# Mutating a nanobody against a GCN5-related N-acetyltransferase

The target was a GCN5-related N-acetyltransferase from Alphaproteobacteria.

Target sequence: MESGDRPAAEARWLKLTRKSLPAVARARRWPVEADHCFQRIFLDTACDGVWYDRIPGRPAYAHADRALLDRAIALAEAALADEVDLAALNRRSLTWRRKRTVPLTGS

Starting nanobody, numbered sequentially along the chain: QVQLVESGGGLVQAGGSLRLSCAASGSISNIYVMGWYRQAPGKQRDFLAVITSKGIANYADSVKGRFTISRDNAKNTAYLQMNSLKVEDTAVYYCAAYIFTGRITSYWGQGTQVTVSS

Structure prediction before any mutation:
């Protein structure tokens, strides 16, 4: 596990998801604008499923392995450049979460 | 399968310039994001720059103003122009490519050595 610029990677992730992406969300007419929505979308996409199933703690960005965090950051960078279909990624994330049996079905 | 090959590294005096290239090959049509990282002896890998397929770039604060990332999508190649090099820039420089084919996958090169002498 690499620990060199881990704090800088986490800081970049937080800047993207808490500041940069929310700032453009309304102009881009995205279906979400809150930081936790962006974090969900990109971590789920990087995990190819609900990130709870791959990341062993919270907050997720602090417990994701470095390769996973880097993939999530790359997705966020592409989204900021308006190069991903954010609405489609959001729908895919929500679809994965609706198929989980316990948290989504009222337990 | 995707392969990345870095080139352009070498020995340069402080204040000098180098241009690194990273050519991607294999069974791909489009690469979402390409990036450059480096690893100095005894240190962890550091982020330097990324560039999207539309040419939107972002840089680490430590290299902003000195380094410029660019890409040629037709050749699936990214470049890193490094100016005003410092001894502290001595490292192995790695290229990364991030590809979305229904999932996001990362690929890495083997690295190219850059040595900056005083």
């Amino acid at each position: 596990m690499e620990s060199g610029d881990r704090p800088a990677a986490e800081a970049r992730w937080l800047k993207l998801t808490r500041k940069s992406l929310p700032a453009v969300a309304r102009a881009r007419r995205w279906p979400v604008e809150a930081d936790h929505c962006f974090q969900r979308i990109f971590l789920d996409t990087a995990c190819d499923g609900v990130w709870y199933d791959r990341i062993p703690g919270r907050p997720a960005y602090a417990h994701a392995d470095r390769a996973l965090l880097d993939r999530a950051i790359a997705l966020a960078e592409a989204a900021l450049a308006d190069e991903v279909d954010l609405a489609a990624l959001n729908r895919r994330s929500l679809t994965w979460r609706r198929k989980r049996t316990v948290p989504l079905t009222g337990s | 399968q995707v392969q990345l090959v870095e080139s352009g590294g070498g020995l340069v005096q402080a204040g000098g310039s180098l241009r690194l290239s990273c050519a991607a090959s294999g069974s791909i049509s489009n690469i979402y994001v390409m990036g450059w990282y480096r690893q100095a002896p005894g240190k962890q890998r550091d982020f330097l720059a990324v560039i999207t397929s539309k040419g939107i770039a972002n840089y680490a604060d430590s290299v902003k103003g000195r380094f410029t990332i660019s890409r040629d999508n037709a050749k699936n190649t990214a470049y890193l122009q490094m100016n005003s090099l410092k001894v502290e820039d001595t490292a192995v420089y790695y290229c990364a490519a991030y590809i979305f084919t229904g999932r996001i996958t990362s690929y890495w090169g083997q690295g190219t050595q850059v040595t900056v002498s005083s």

Every structure and binding effect described here was predicted by computation, and none was measured.

## CDR2 and CDR3 contacts

Round 1 combined T52K, K54N and S106Y in the nanobody. In CDR2, T52 had packed against target A81 and E83 and hydrogen-bonded to E83, while K54 had hydrogen-bonded to target D82 and E83. S106 in CDR3 had only grazed target R71. Predicted affinity decreased sharply, and the starting design remained the incumbent. No reliable binding pose emerged, possibly because lysine was too long for position 52, despite the acidic surroundings.

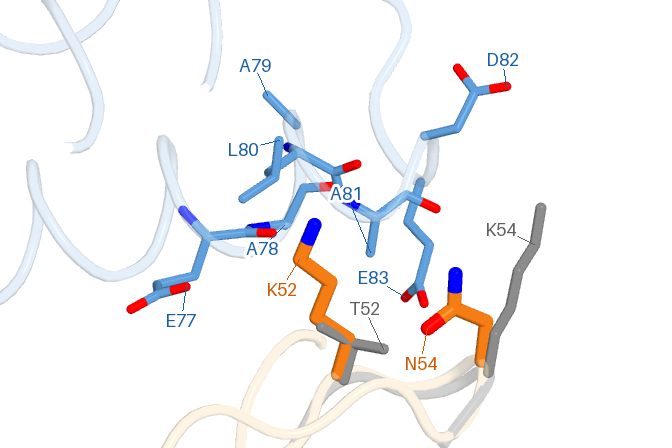
T52K and K54N overlaid on the starting pose near target A81, D82 and E83, with old side chains gray, new ones orange and target residues blue. These views use one predicted model apiece and draw its polar contacts as dashes; the discussion ignores those that don't recur across predictions.

Round 2 made I104L in CDR3, where isoleucine had rested against target A46, R71 and L75. The variant was a better predicted binder and became the incumbent. Leucine kept the contacts with target R71 and L75, and binder Y32 also reached L75. Moving the branch point away from the backbone may have improved the hydrophobic fit.

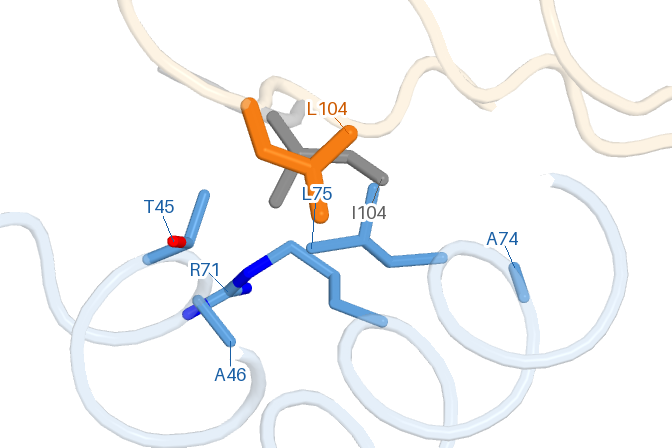
I104L beside target A46, R71 and L75.

Round 3 introduced Y98H, R103V and L104K in CDR3. Y98 had packed against target R71 and A74, R103 had formed a salt bridge with target D48, and L104 had touched target R71 and L75. The combination was far inferior by the score and was dropped. It could not be placed with confidence. A lysine beside the positive target R71 was one plausible cause, though the mutations were not separated.

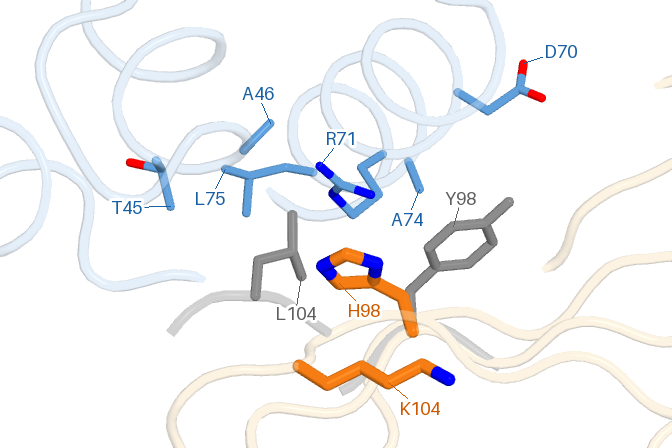
Y98H and L104K overlaid on the incumbent's pose near target R71, A74 and L75.

## Facing the target helix around A74

Round 4 paired V50F in CDR2 with R103K. V50 had lain against target E77, and R103 had paired with target D48. This was a much poorer predicted binder, so the incumbent stood. F50 reached target I73, A74 and E77, and binder Y37 met target D70, while K103 touched target D48 without the salt bridge. The added packing may have reflected crowding, or failed to repay the lost charge pair.

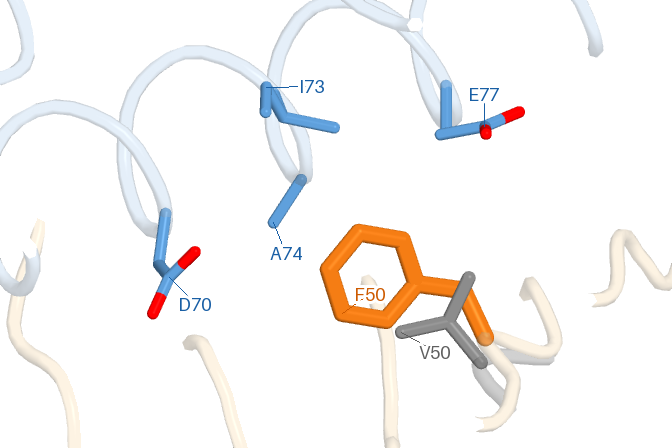
V50F among target I73, A74 and E77.

In round 5, Y98M and L104S replaced two side chains that had shared target R71 and touched target A74 and L75, respectively. The pair was predicted to be severely damaging and was discarded. No dependable complex was obtained. Removing an aromatic ring while shrinking leucine to a polar serine probably left too little surface against the helix.

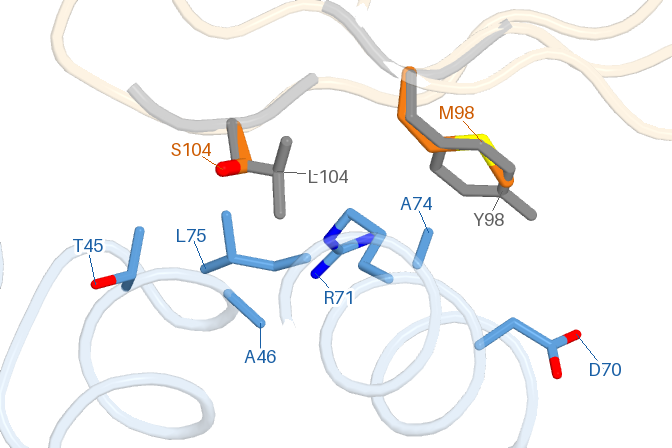
Y98M and L104S overlaid on the incumbent's pose near target R71, A74 and L75.

Round 6 tested V33T in CDR1, where valine had contacted target A74. Predicted affinity decreased greatly, and valine was retained. Threonine still touched A74. Elsewhere, binder K54 gained a hydrogen bond to the target A81 backbone and L104 reached target A46, while binder D46 lost its packing with target D5. These shifts did not clearly explain the loss. Since the two side chains are similar in shape, the cost may have come from putting a hydroxyl against a nonpolar surface.

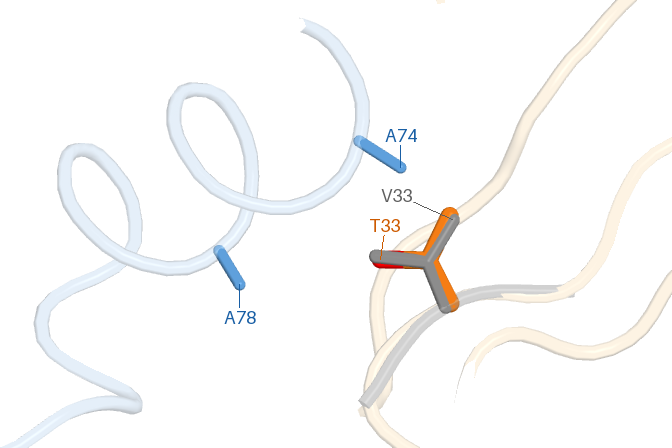
V33T next to target A74 and A78.

## The acidic loop and the surface around R71

Round 7 combined T52V and S106D. In the incumbent, T52 had packed against target E77 and A81 and hydrogen-bonded to target E83, and S106 had touched target R71. The variant was superior by the score, and both mutations were carried forward. V52 packed against target E77, A81 and E83, and D106 formed a salt bridge with target R71. Binder K54 gained a hydrogen bond to the target A81 backbone, whereas S53 lost its side-chain bond to target E83 and I56 lost contact with target A81. The new charge pair was a plausible source of the gain, but either mutation could have contributed.

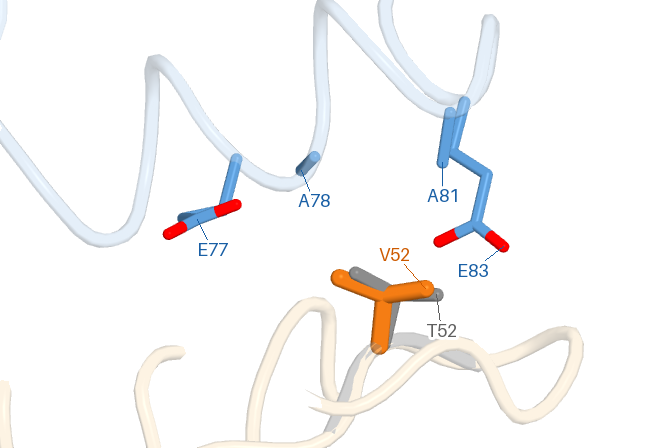
T52V beside target E77, A81 and E83.

Round 8 made S53D, Y98F and F100V. The S53 backbone had hydrogen-bonded to target E83, Y98 had rested on target R71 and A74, and F100 on target L89. The result, a far poorer predicted binder, was not kept. Its pose was uncertain. Repulsion between D53 and target E83, the missing hydroxyl at 98 and the smaller side chain at 100 were all possible causes.

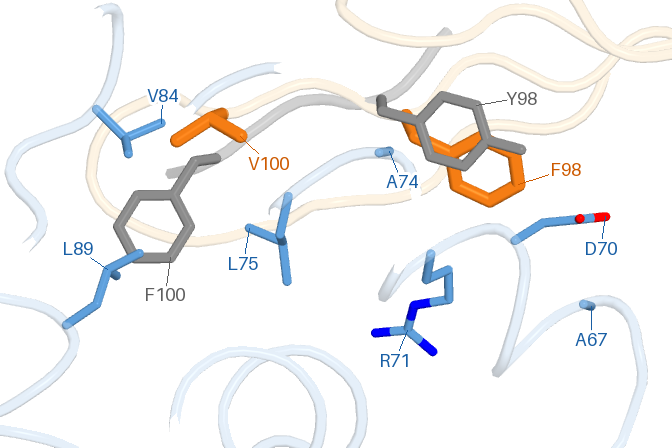
Y98F and F100V with target R71, A74, V84 and L89.

Round 9 joined V33Q to K54R. V33 had touched target A74, while K54 had hydrogen-bonded to the target A81 backbone and, through its own backbone, to target E83. Together they were predicted to be highly damaging, leaving the incumbent unchanged. The modelling gave no trustworthy arrangement. Arginine preserved the charge, so the polar glutamine was the likelier culprit in light of V33T, though this was not isolated.

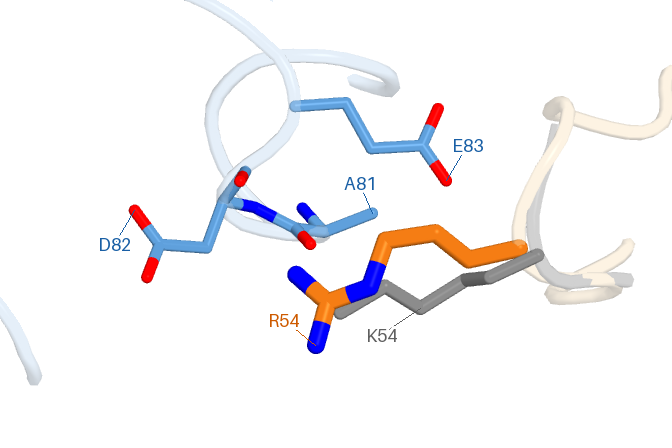
K54R overlaid on the incumbent's pose near target A81, D82 and E83.

Round 10 tried V52Y, at a valine that had sat among target E77, A81 and E83. Predicted affinity decreased steeply, and the mutation was rejected. No convincing pose was found. As with the earlier lysine, the side chain probably exceeded the room available.

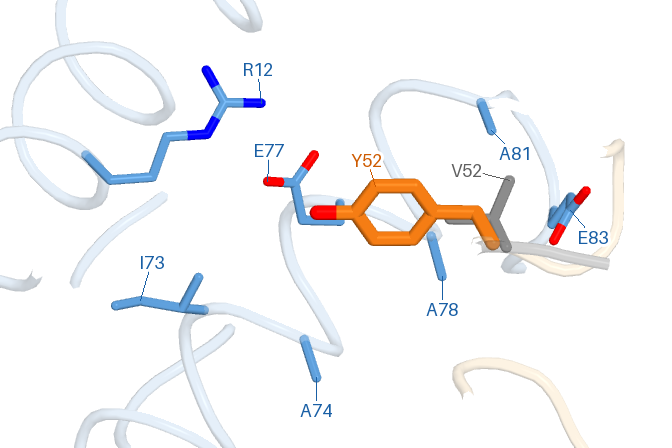
V52Y overlaid on the incumbent's pose near target E77, A78, A81 and E83.

## Contacts along the helix and at L89

Round 11 combined N58F in CDR2 with F100Y. N58 had hydrogen-bonded to target E77, and F100 had packed against target L89. By the score, the variant was greatly inferior, and it was set aside. Its contacts could not be reliably assigned. Phenylalanine cannot donate a side-chain hydrogen bond to glutamate, which may have mattered, but this round did not distinguish the two mutations.

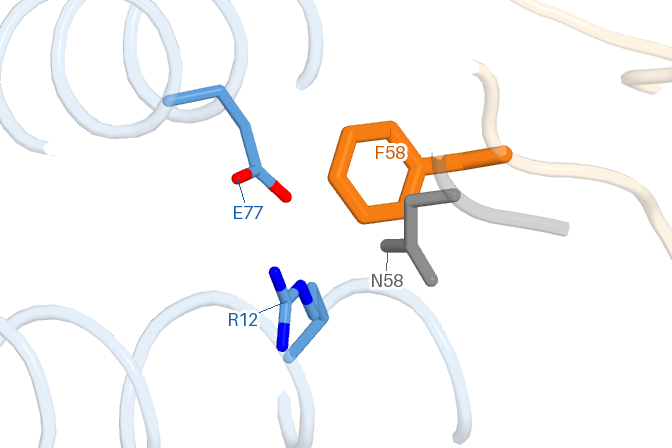
N58F near target R12 and E77.

Round 12 introduced V33R, R103T and L104D. V33 had contacted target A74, R103 target D48, and L104 target R71 and L75. The set was predicted to be very damaging and was abandoned. It yielded no credible complex. Two nonpolar side chains had become charged, and stripping water from them probably cost more than any pairing of D104 with target R71 could return.

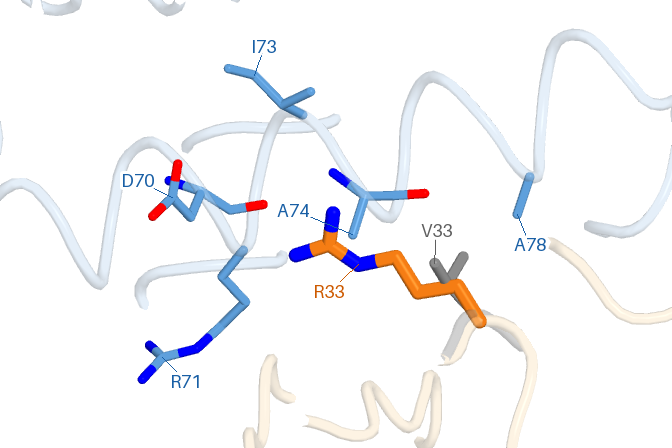
V33R overlaid on the incumbent's pose near target D70, A74 and A78.

Round 13 tested Y98Q alone, replacing the ring that had lain against target R71 and A74. This made a much poorer predicted binder, and tyrosine stayed. The pose was unresolved. Glutamine can form hydrogen bonds, but it presumably could not replace the broad, rigid face of tyrosine.

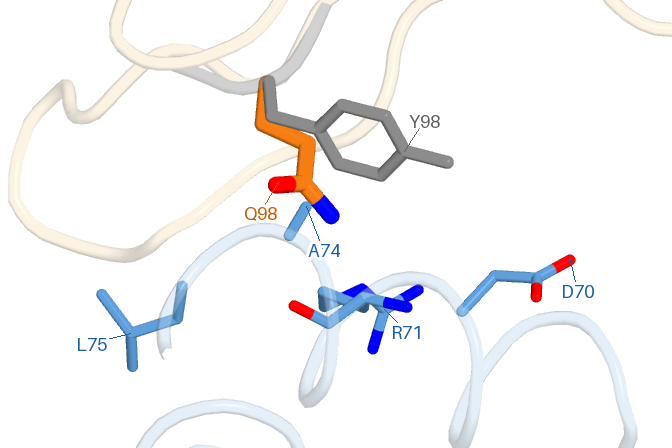
Y98Q overlaid on the incumbent's pose near target R71 and A74.

Round 14 made S53G, at a residue whose backbone had hydrogen-bonded to target E83. A large decrease in predicted affinity followed, so serine was kept. No reliable pose remained. The earlier contact did not explain this, since glycine can make the same backbone bond, but added flexibility may have loosened CDR2.

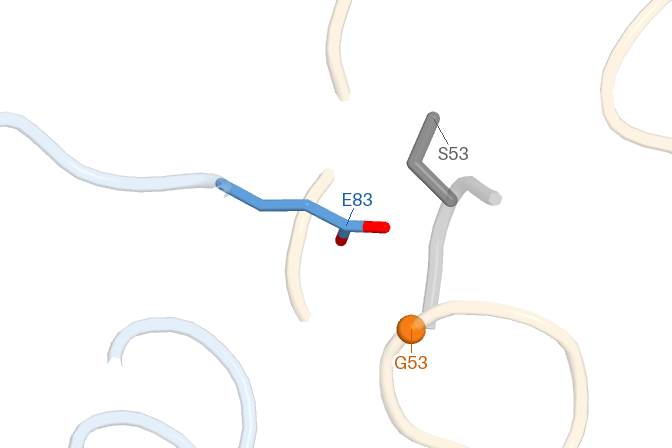
S53G beside target E83.

In round 15, Y98D put an acid where tyrosine had packed against target R71 and A74. The variant was far inferior by the score and was discarded. It could not be confidently positioned. Any attraction to target R71 apparently failed to compensate for the lost ring.

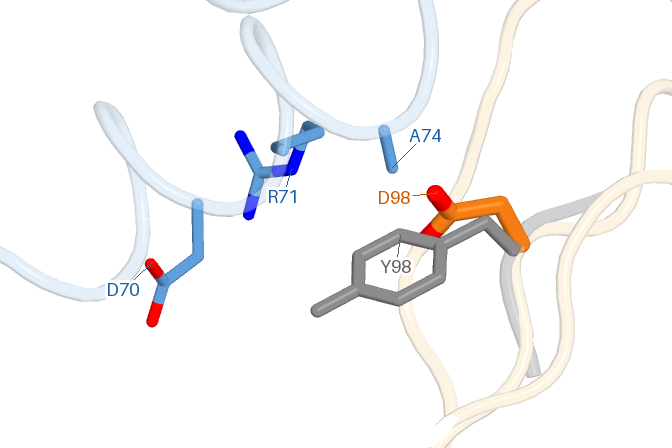
Y98D overlaid on the incumbent's pose near target D70, R71 and A74.

Round 16 probed the same contact with target R71 and A74 through Y98T. The mutation was predicted to be strongly damaging, and the incumbent held. The binding geometry was again uncertain. Threonine was probably too short to span the surface that tyrosine had covered.

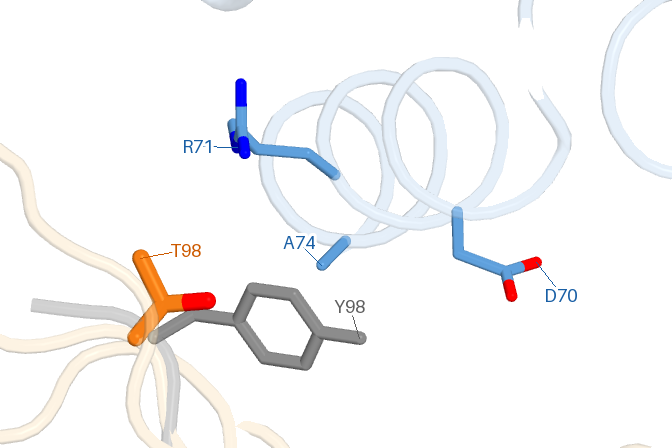
Y98T overlaid on the incumbent's pose near target D70, R71 and A74.

Round 17 combined Y32M and V33P in CDR1 with F100Y. Y32 had packed against target L75, A78 and V84, V33 against target A74, and F100 against target L89. Predicted affinity increased, and the variant became the incumbent. M32 only brushed the target, but P33 covered target A74 and A78, and Y100 touched target T45 as well as L89. Binder V50 and N58 gained packing with target E77, and S53 recovered its side-chain hydrogen bond to target E83. A compact, nonpolar proline may have suited the alanine patch, although no single mutation could be credited. The presence of F100Y here suggested that N58F had been the main liability in round 11.

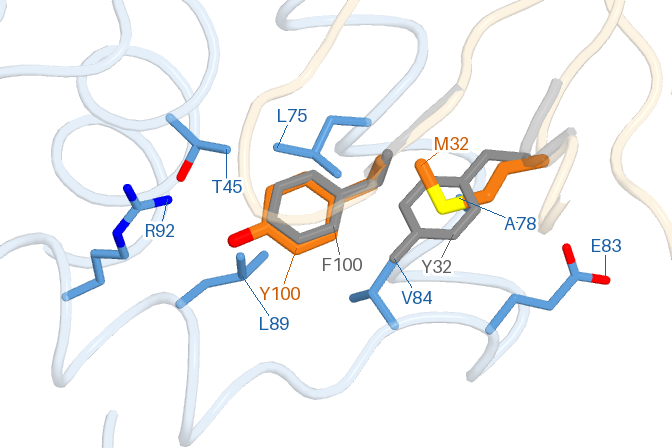
Y32M and F100Y with target T45, L75, A78, V84 and L89.

## The whole interface

The best design came from round 17 and carried Y32M, V33P, T52V, F100Y, I104L and S106D. It was a far better predicted binder than the starting nanobody, and its interface was modelled with confidence.

Final sequence: QVQLVESGGGLVQAGGSLRLSCAASGSISNIMPMGWYRQAPGKQRDFLAVIVSKGIANYADSVKGRFTISRDNAKNTAYLQMNSLKVEDTAVYYCAAYIYTGRLTDYWGQGTQVTVSS

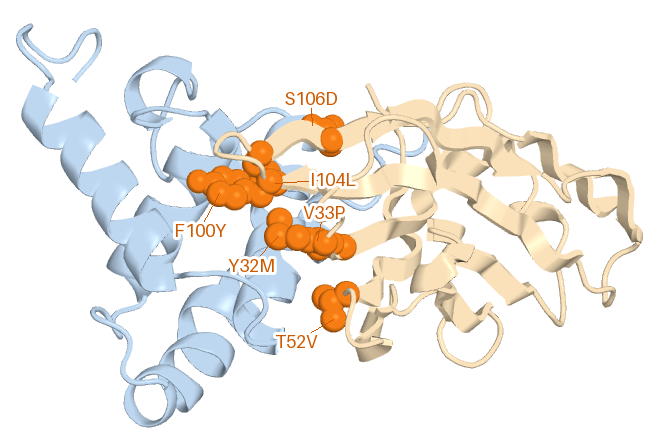
The final complex, with the target pale blue, the binder pale orange and side chains that differ from the start shown as orange spheres.

The predictions favored close packing along the target helix from R71 to A81. In the binder, this meant tyrosine at 98, leucine at 104, and compact nonpolar residues at 33, 50 and 52, with an aromatic ring at 100 reaching target L89. Polar contacts surrounded that core: binder S53 and K54 hydrogen-bonded to target E83, N58 to target R12 and E77, and the backbones of F47 and G102 to target D5 and R92, respectively. Salt bridges joined binder R103 to target D48 and binder D106 to target R71.

Single mutations argued most directly against replacing binder Y98 with a smaller polar residue, adding polarity at 33, placing a large ring at 52 or using glycine at 53. Evidence from combinations, which was less certain, also disfavored polar or charged residues at 104 and phenylalanine at 50 or 58.